Researcher: The target is a WYL domain-containing protein from Chryseolinea: MPLPDYDAGVITKQLYDAAQSKRVCSIQLFKETGSRVVHPYGVCRTKQNKIVIVCWQEYGYSAKSTGPGYRNLMLVECSSVKVLPRPFFVRNDFDPADPLYAEWVFHI

The starting nanobody, numbered sequentially along its chain, is: QVQLVESGGGLVQAGGSLRLSCAASGFTNLYLILAWYRQAPGKEREWVAAIIIYLDSIKYADSVKGRFTISRDNAKNTVYLQMNSLKPEDTAVYYCYVLNVDEYWGQGTQVTVSA

Predicted structure:
């Protein structure tokens, strides 16, 4: 008998494996009409006590066509992750010690 | 190294209570799920109670609702299962379970409820 809401564990493992191998991911959130193509950086609890996927969005869905940048995507809103066979390079400006990130499940 | 150590099992008469503890050590990362499972002889392992941290929610199997309570003490890195109104059908080995990136299991503690 599976645990309720076990899908977030599977999604987190997919993101962990992709971050370790430096592979680009396609992320679909439940209520969005398109996917987001991202470089996965980690999963953490924020200062506001939310569990988020921390990533750099390369392109894809955006509520405000703001271009590429860091995103905090709610883990509970993620419906699927697809690991793509394309690598990414880790950005030098990523700061996992930023106080906005209260506690990590993992980070790159 | 990661360790999960259960304690508090034993023999109890029907209607009685037990409190199980699971001490977690070696974990440096945020947990996503904390849970208790049980396995009775000849049956598959089944979950009974879970703290689903990323949803800020607690869930129970129907068979234990109202009788069992899962809780945790973050300062002690310990998960508890308070079992009240125990029935012979609660007899099983109870396992502590932790999910972060990977799944971790304790060695189990025997609970035996006599009629």

Modeller: The structures and binding effects, however plausible, are computed predictions and not measurements.

Researcher: Binder Ile33, in CDR1, rests against target Leu3. Does the I33W mutant gain or lose affinity relative to the starting design, our reference?

Modeller: It loses a great deal of predicted affinity. No reliable bound structure emerges, perhaps because tryptophan is too large to fit beside target Leu3.

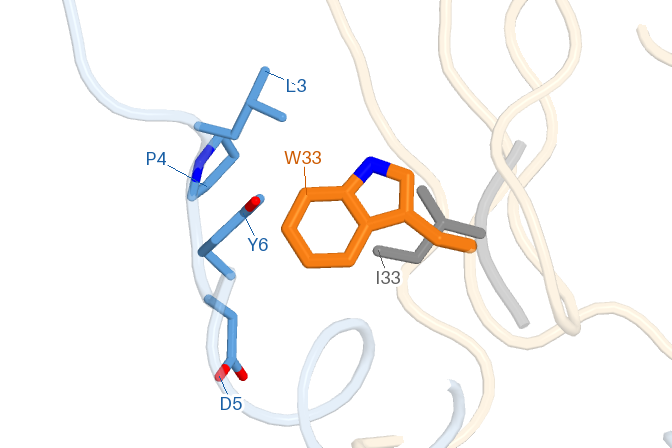
I33W with target Leu3, Pro4, Asp5 and Tyr6, showing the old side chain in gray, the new in orange and target residues in blue. Only one of the repeated predictions is pictured each time, with dashes for its possible hydrogen bonds; the text goes by what most predictions agree on, which may be fewer bonds.

Researcher: Binder Val101, in CDR3, touches target Tyr16 and Phe106. Does V101W bring stronger binding?

Modeller: No, predicted binding weakens sharply, and the binder has no convincing placement. The space beside those aromatic rings probably cannot take an indole.

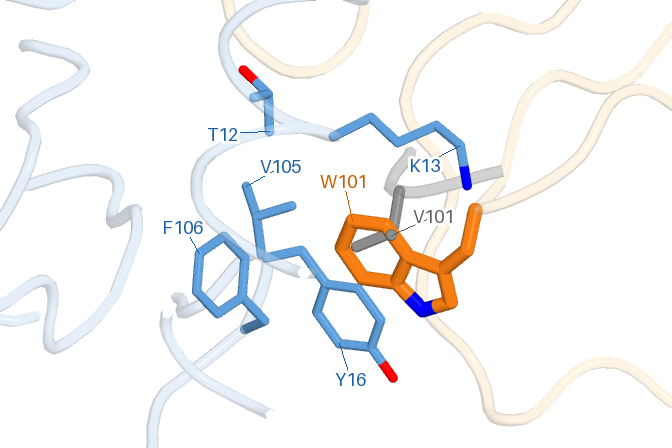
V101W with target Thr12, Lys13, Tyr16, Val105 and Phe106.

Researcher: Binder Leu32, in CDR1, meets target Thr12 and Val105. True or false: L32W boosts affinity.

Modeller: False; expected affinity falls steeply. There is no trustworthy complex to inspect, so crowding by the larger side chain is only a guess.

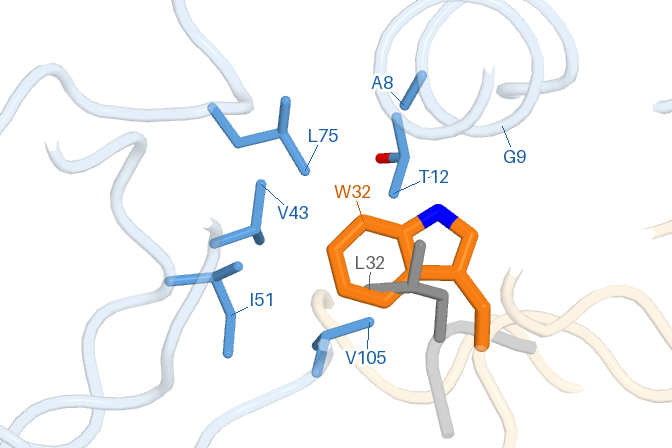
L32W with target Ala8, Gly9, Thr12, Val43, Ile51, Leu75 and Val105.

Researcher: Binder Asp102, in CDR3, forms a salt bridge with target Lys13. Is D102F a downgrade?

Modeller: No, it is a predicted upgrade and becomes the reference. Phenylalanine lies against Lys13 and Tyr16 on a target helix. Covering the lysine's hydrocarbon stem and the tyrosine ring seems worth more than the charge pair.

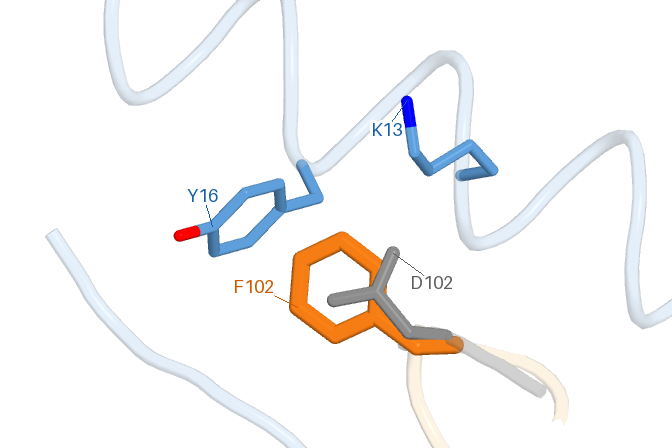
D102F with target Lys13 and Tyr16.

Researcher: V101I adds a carbon to the binder side chain facing target Tyr16 and Phe106. Is this mutant a stronger binder?

Modeller: No, it is modelled as roughly equivalent, so valine stays. Isoleucine keeps both contacts and reaches target Val105. It branches at the beta carbon, as valine does, which may be why it fits.

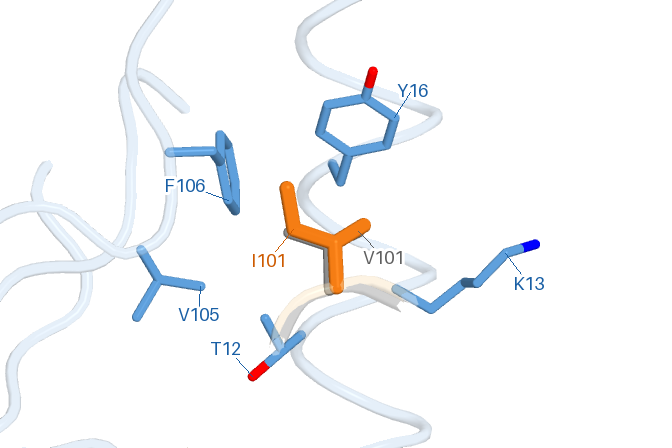
V101I with target Thr12, Lys13, Tyr16, Val105 and Phe106.

Researcher: Take L32F, Y54N, Y97N and F102L together. Binder Leu32 touches target Thr12 and Val105, while CDR2's Tyr54 hydrogen-bonds to the target's Asp5 backbone and meets its Ala8, Ile51 and Leu75. In CDR3, Tyr97 contacts target Leu3, and Phe102 covers target Lys13 and Tyr16. Is affinity gained or lost?

Modeller: Much is lost in the prediction, which finds no dependable binding arrangement. Replacing two tyrosines with small polar residues could remove useful packing, but no substitution can be blamed individually.

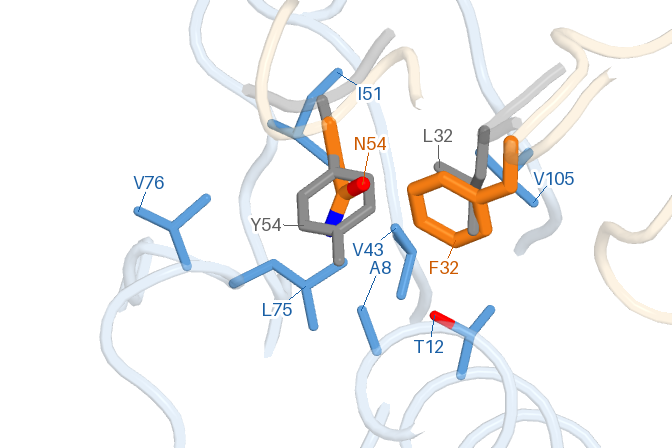
L32F and Y54N with target Ala8, Thr12, Val43, Ile51, Leu75, Val76 and Val105.

Researcher: Binder Ile52, in CDR2, only grazes target Pro4 and Asp5. Does I52V strengthen binding?

Modeller: No; computed binding about matches the reference, which keeps isoleucine. Valine makes no lasting target contact, but there is apparently little to lose.

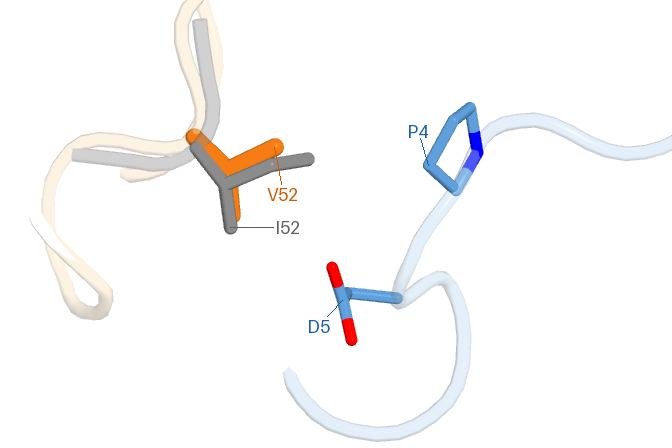
I52V with target Pro4 and Asp5.

Researcher: Binder Leu30, in CDR1, sits on the target's strands at Arg45, Glu103 and Val105, with a backbone-to-backbone hydrogen bond to its Trp104. True or false: L30Y raises affinity.

Modeller: False; predicted affinity stays about level, and leucine remains. Tyrosine preserves those interactions and adds target Ile51, while binder Val101 picks up target Lys13. The extra contacts bring no evident benefit.

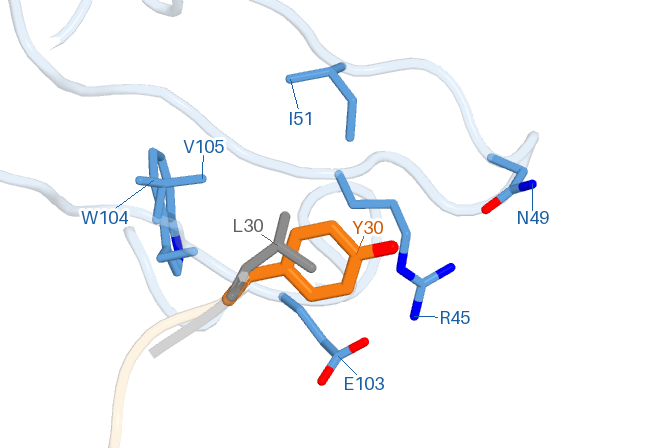
L30Y with target Arg45, Asn49, Ile51, Glu103, Trp104 and Val105.

Researcher: Consider L30F, L32F, Y54W and N100S. Binder Leu30 and Leu32 share target Val105, binder Tyr54 meets target Asp5, Ala8, Ile51 and Leu75, and CDR3's Asn100 brushes target Thr12 and Val105. Should this count as a downgrade?

Modeller: Yes, a predicted downgrade. Binder Phe30 adds target Ile51, and binder Phe32 adds target Leu75, but the hydrogen bonds to the target's Trp104 and Asp5 backbones disappear. Binder Trp54 trades target Ile51 for Val76, which binder Leu55 no longer reaches, and binder Ser100 only skims target Val105. Together, the larger rings may disturb the fit.

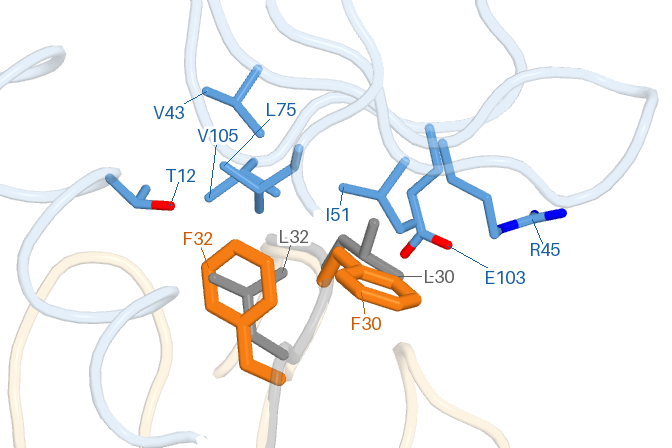
L30F and L32F with target Thr12, Val43, Arg45, Ile51, Leu75, Glu103 and Val105.

Researcher: Another mutant combines L30G, A50T, Y97W and F102L. Binder Leu30 lies on the target's strands, CDR2's Ala50 grazes target Leu3, binder Tyr97 rests on that same leucine, and binder Phe102 covers target Lys13 and Tyr16. Is it a stronger binder?

Modeller: No, it is predicted to be far weaker, and it docks differently. Binder Gly30 has no stable contact, binder Thr50 hydrogen-bonds to target Asp7 and touches its Gly9, binder Trp97 meets target Lys13, and binder Leu102 scarcely reaches target Tyr16. Reduced packing in both CDR1 and CDR3 may let the binder shift.

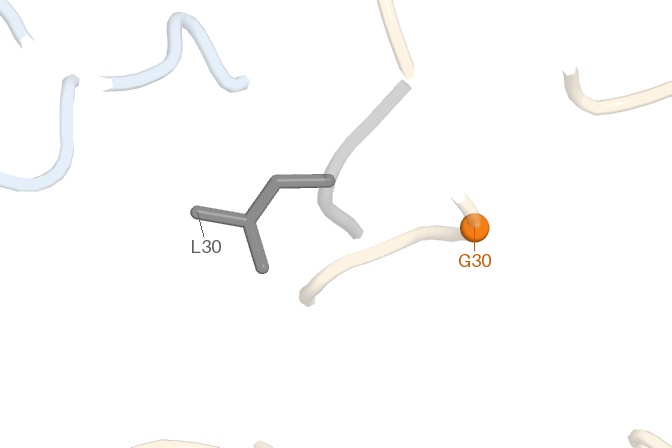
L30G, with the old binder laid onto the new pose and no target residue close enough to draw.

Researcher: Binder Asn100 lightly touches target Thr12 and Val105. Does N100Q gain or lose affinity?

Modeller: It gains predicted affinity and becomes the reference. Glutamine touches the same residues just as lightly, so the contacts do not explain the gain.

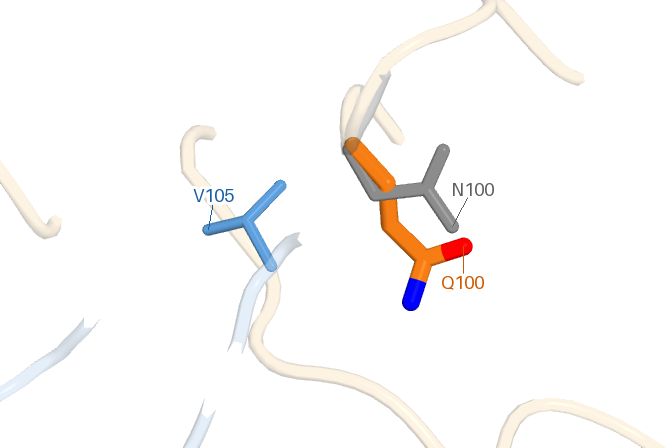
N100Q with target Val105.

Researcher: Now take L30N, L32F, I53N and L55R. Binder Leu30 and Leu32 lean on target Val105 and its surroundings. In CDR2, Ile53 skims target Ile51, and Leu55 contacts target Val76. Does stronger binding result?

Modeller: No, modelled binding weakens greatly, leaving no credible complex. Putting polar or charged groups on several hydrophobic contacts is a plausible cause, though the effects cannot be separated.

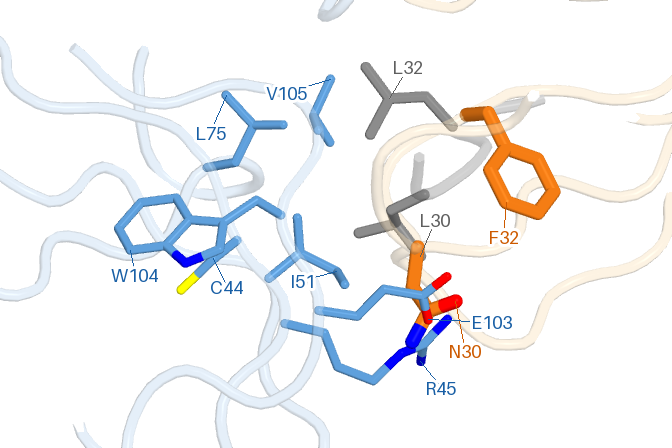
L30N and L32F, laid onto the earlier design's pose, with target Cys44, Arg45, Ile51, Leu75, Glu103, Trp104 and Val105.

Researcher: Binder Asn29, in CDR1, touches target Val105 and hydrogen-bonds to its backbone. True or false: N29G boosts affinity.

Modeller: False; expected affinity holds about level, and the reference is unchanged. Glycine only brushes target Glu103 and Trp104, suggesting that the asparagine's hydrogen bond contributes little overall.

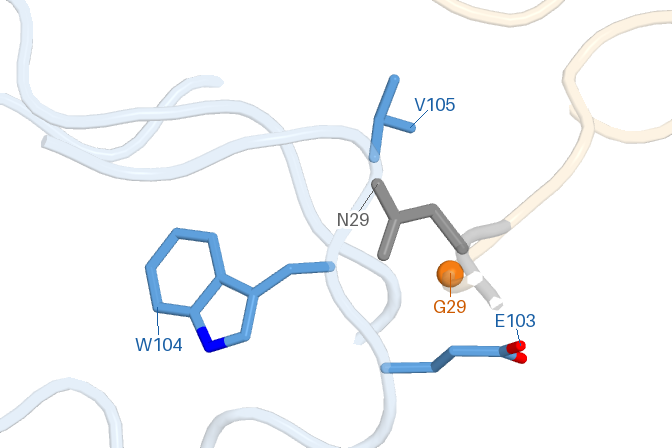
N29G with target Glu103, Trp104 and Val105.

Researcher: Binder Val101 now contacts target Lys13, Tyr16 and Phe106. Is V101L a downgrade?

Modeller: Yes, a large predicted downgrade. Leucine keeps only target Tyr16, and binder Phe102 loses its packing against that ring. Since isoleucine is tolerated while leucine and tryptophan are not, the site seems to prefer a compact, beta-branched shape.

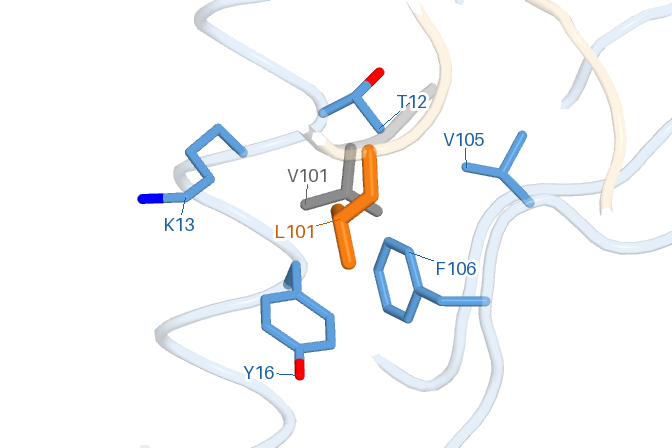
V101L with target Thr12, Lys13, Tyr16, Val105 and Phe106.

Researcher: Binder Leu55 rests on target Val76. Is the L55Y mutant a stronger binder?

Modeller: No, it is computed to be weaker. Tyrosine touches the same valine, so the contacts leave the loss unexplained.

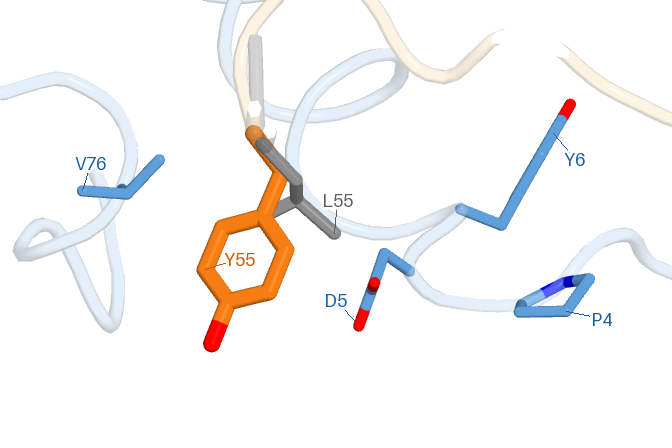
L55Y with target Pro4, Asp5, Tyr6 and Val76.

Researcher: Consider N29G, Y31Q, S57A and Y97R. Binder Asn29 hydrogen-bonds to target Val105, CDR1's Tyr31 and CDR2's Ser57 have no persistent target contact, and binder Tyr97 now only grazes target Leu3. Does this mutant gain or lose affinity?

Modeller: It gains predicted affinity and becomes the reference. Binder Arg97 forms a salt bridge with target Asp7. Binder Gly29 skims target Glu103 and Trp104, while the binder's Gln31 and Ala57 remain unengaged. Framework Tyr37 now touches target Met1 and hydrogen-bonds to its backbone, and binder Ala50 settles against target Leu3. The charge pair is a likely contributor, but no mutant isolates it.

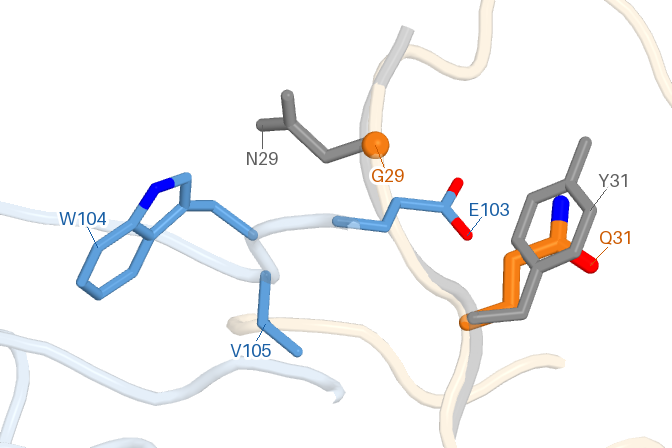
N29G and Y31Q with target Glu103, Trp104 and Val105.

Researcher: Binder Leu30 still meets target Arg45, Glu103 and Val105 and bonds to the target's Trp104 backbone. Does L30F alone bring stronger binding?

Modeller: No, predicted binding weakens sharply. Phenylalanine keeps those interactions and adds target Ile51, but binder Leu32, Ile52 and Ile53 lose their packing on target Leu75, Leu3 and Ile51, respectively. The ring may unsettle its neighbours in this design. Tyrosine is tolerated in an earlier reference, so size alone is not the explanation.

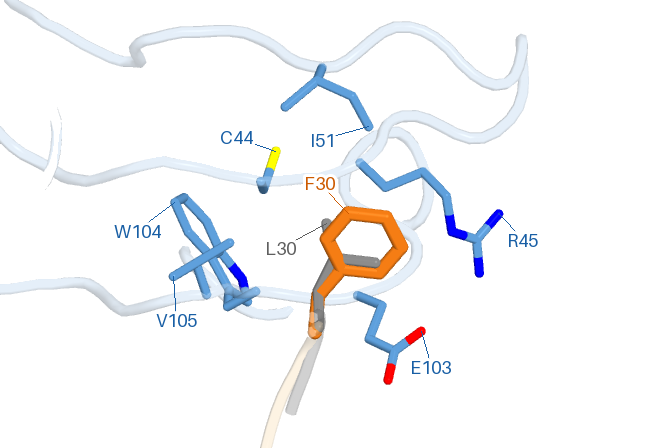
L30F with target Cys44, Arg45, Ile51, Glu103, Trp104 and Val105.

Researcher: Which design is best overall?

Modeller: The one carrying N29G, Y31Q, S57A, Y97R, N100Q and D102F. It is predicted to bind far better than the start, with a confidently modelled interface: QVQLVESGGGLVQAGGSLRLSCAASGFTGLQLILAWYRQAPGKEREWVAAIIIYLDAIKYADSVKGRFTISRDNAKNTVYLQMNSLKPEDTAVYYCRVLQVFEYWGQGTQVTVSA

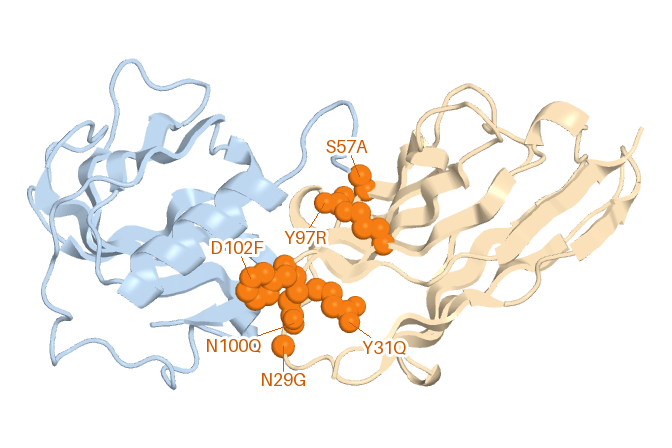
The whole final complex, with the target pale blue, the binder pale orange and side chains that differ from the start as orange spheres.

Researcher: What does this target want from a binder?

Modeller: The predictions favor closely fitted hydrophobic contacts. In CDR3, they favor phenylalanine at 102 against target Lys13 and Tyr16, and valine or isoleucine at 101 against target Tyr16 and Phe106. Glutamine is preferred at binder position 100 for unclear reasons, and arginine at 97, facing target Asp7, is part of a favorable combination.

In CDR1, leucines at 30 and 32 suit the surface around target Val105. In CDR2, Leu55 suits target Val76, and the retained Tyr54 combines packing with hydrogen bonds to the target's Tyr6 and Ala8 backbones. Binder Ile33, Tyr37, Trp47, Ala50 and Ile52 hold the target's N-terminal loop, where binder Lys59 pairs with target Asp5.

On the binder, the predictions disfavor tryptophan at 32, 33 or 101, leucine at 101, tyrosine at 55, phenylalanine at 30, and making several hydrophobic contacts small or polar at once. An added contact is not enough by itself, especially when neighbouring residues lose theirs.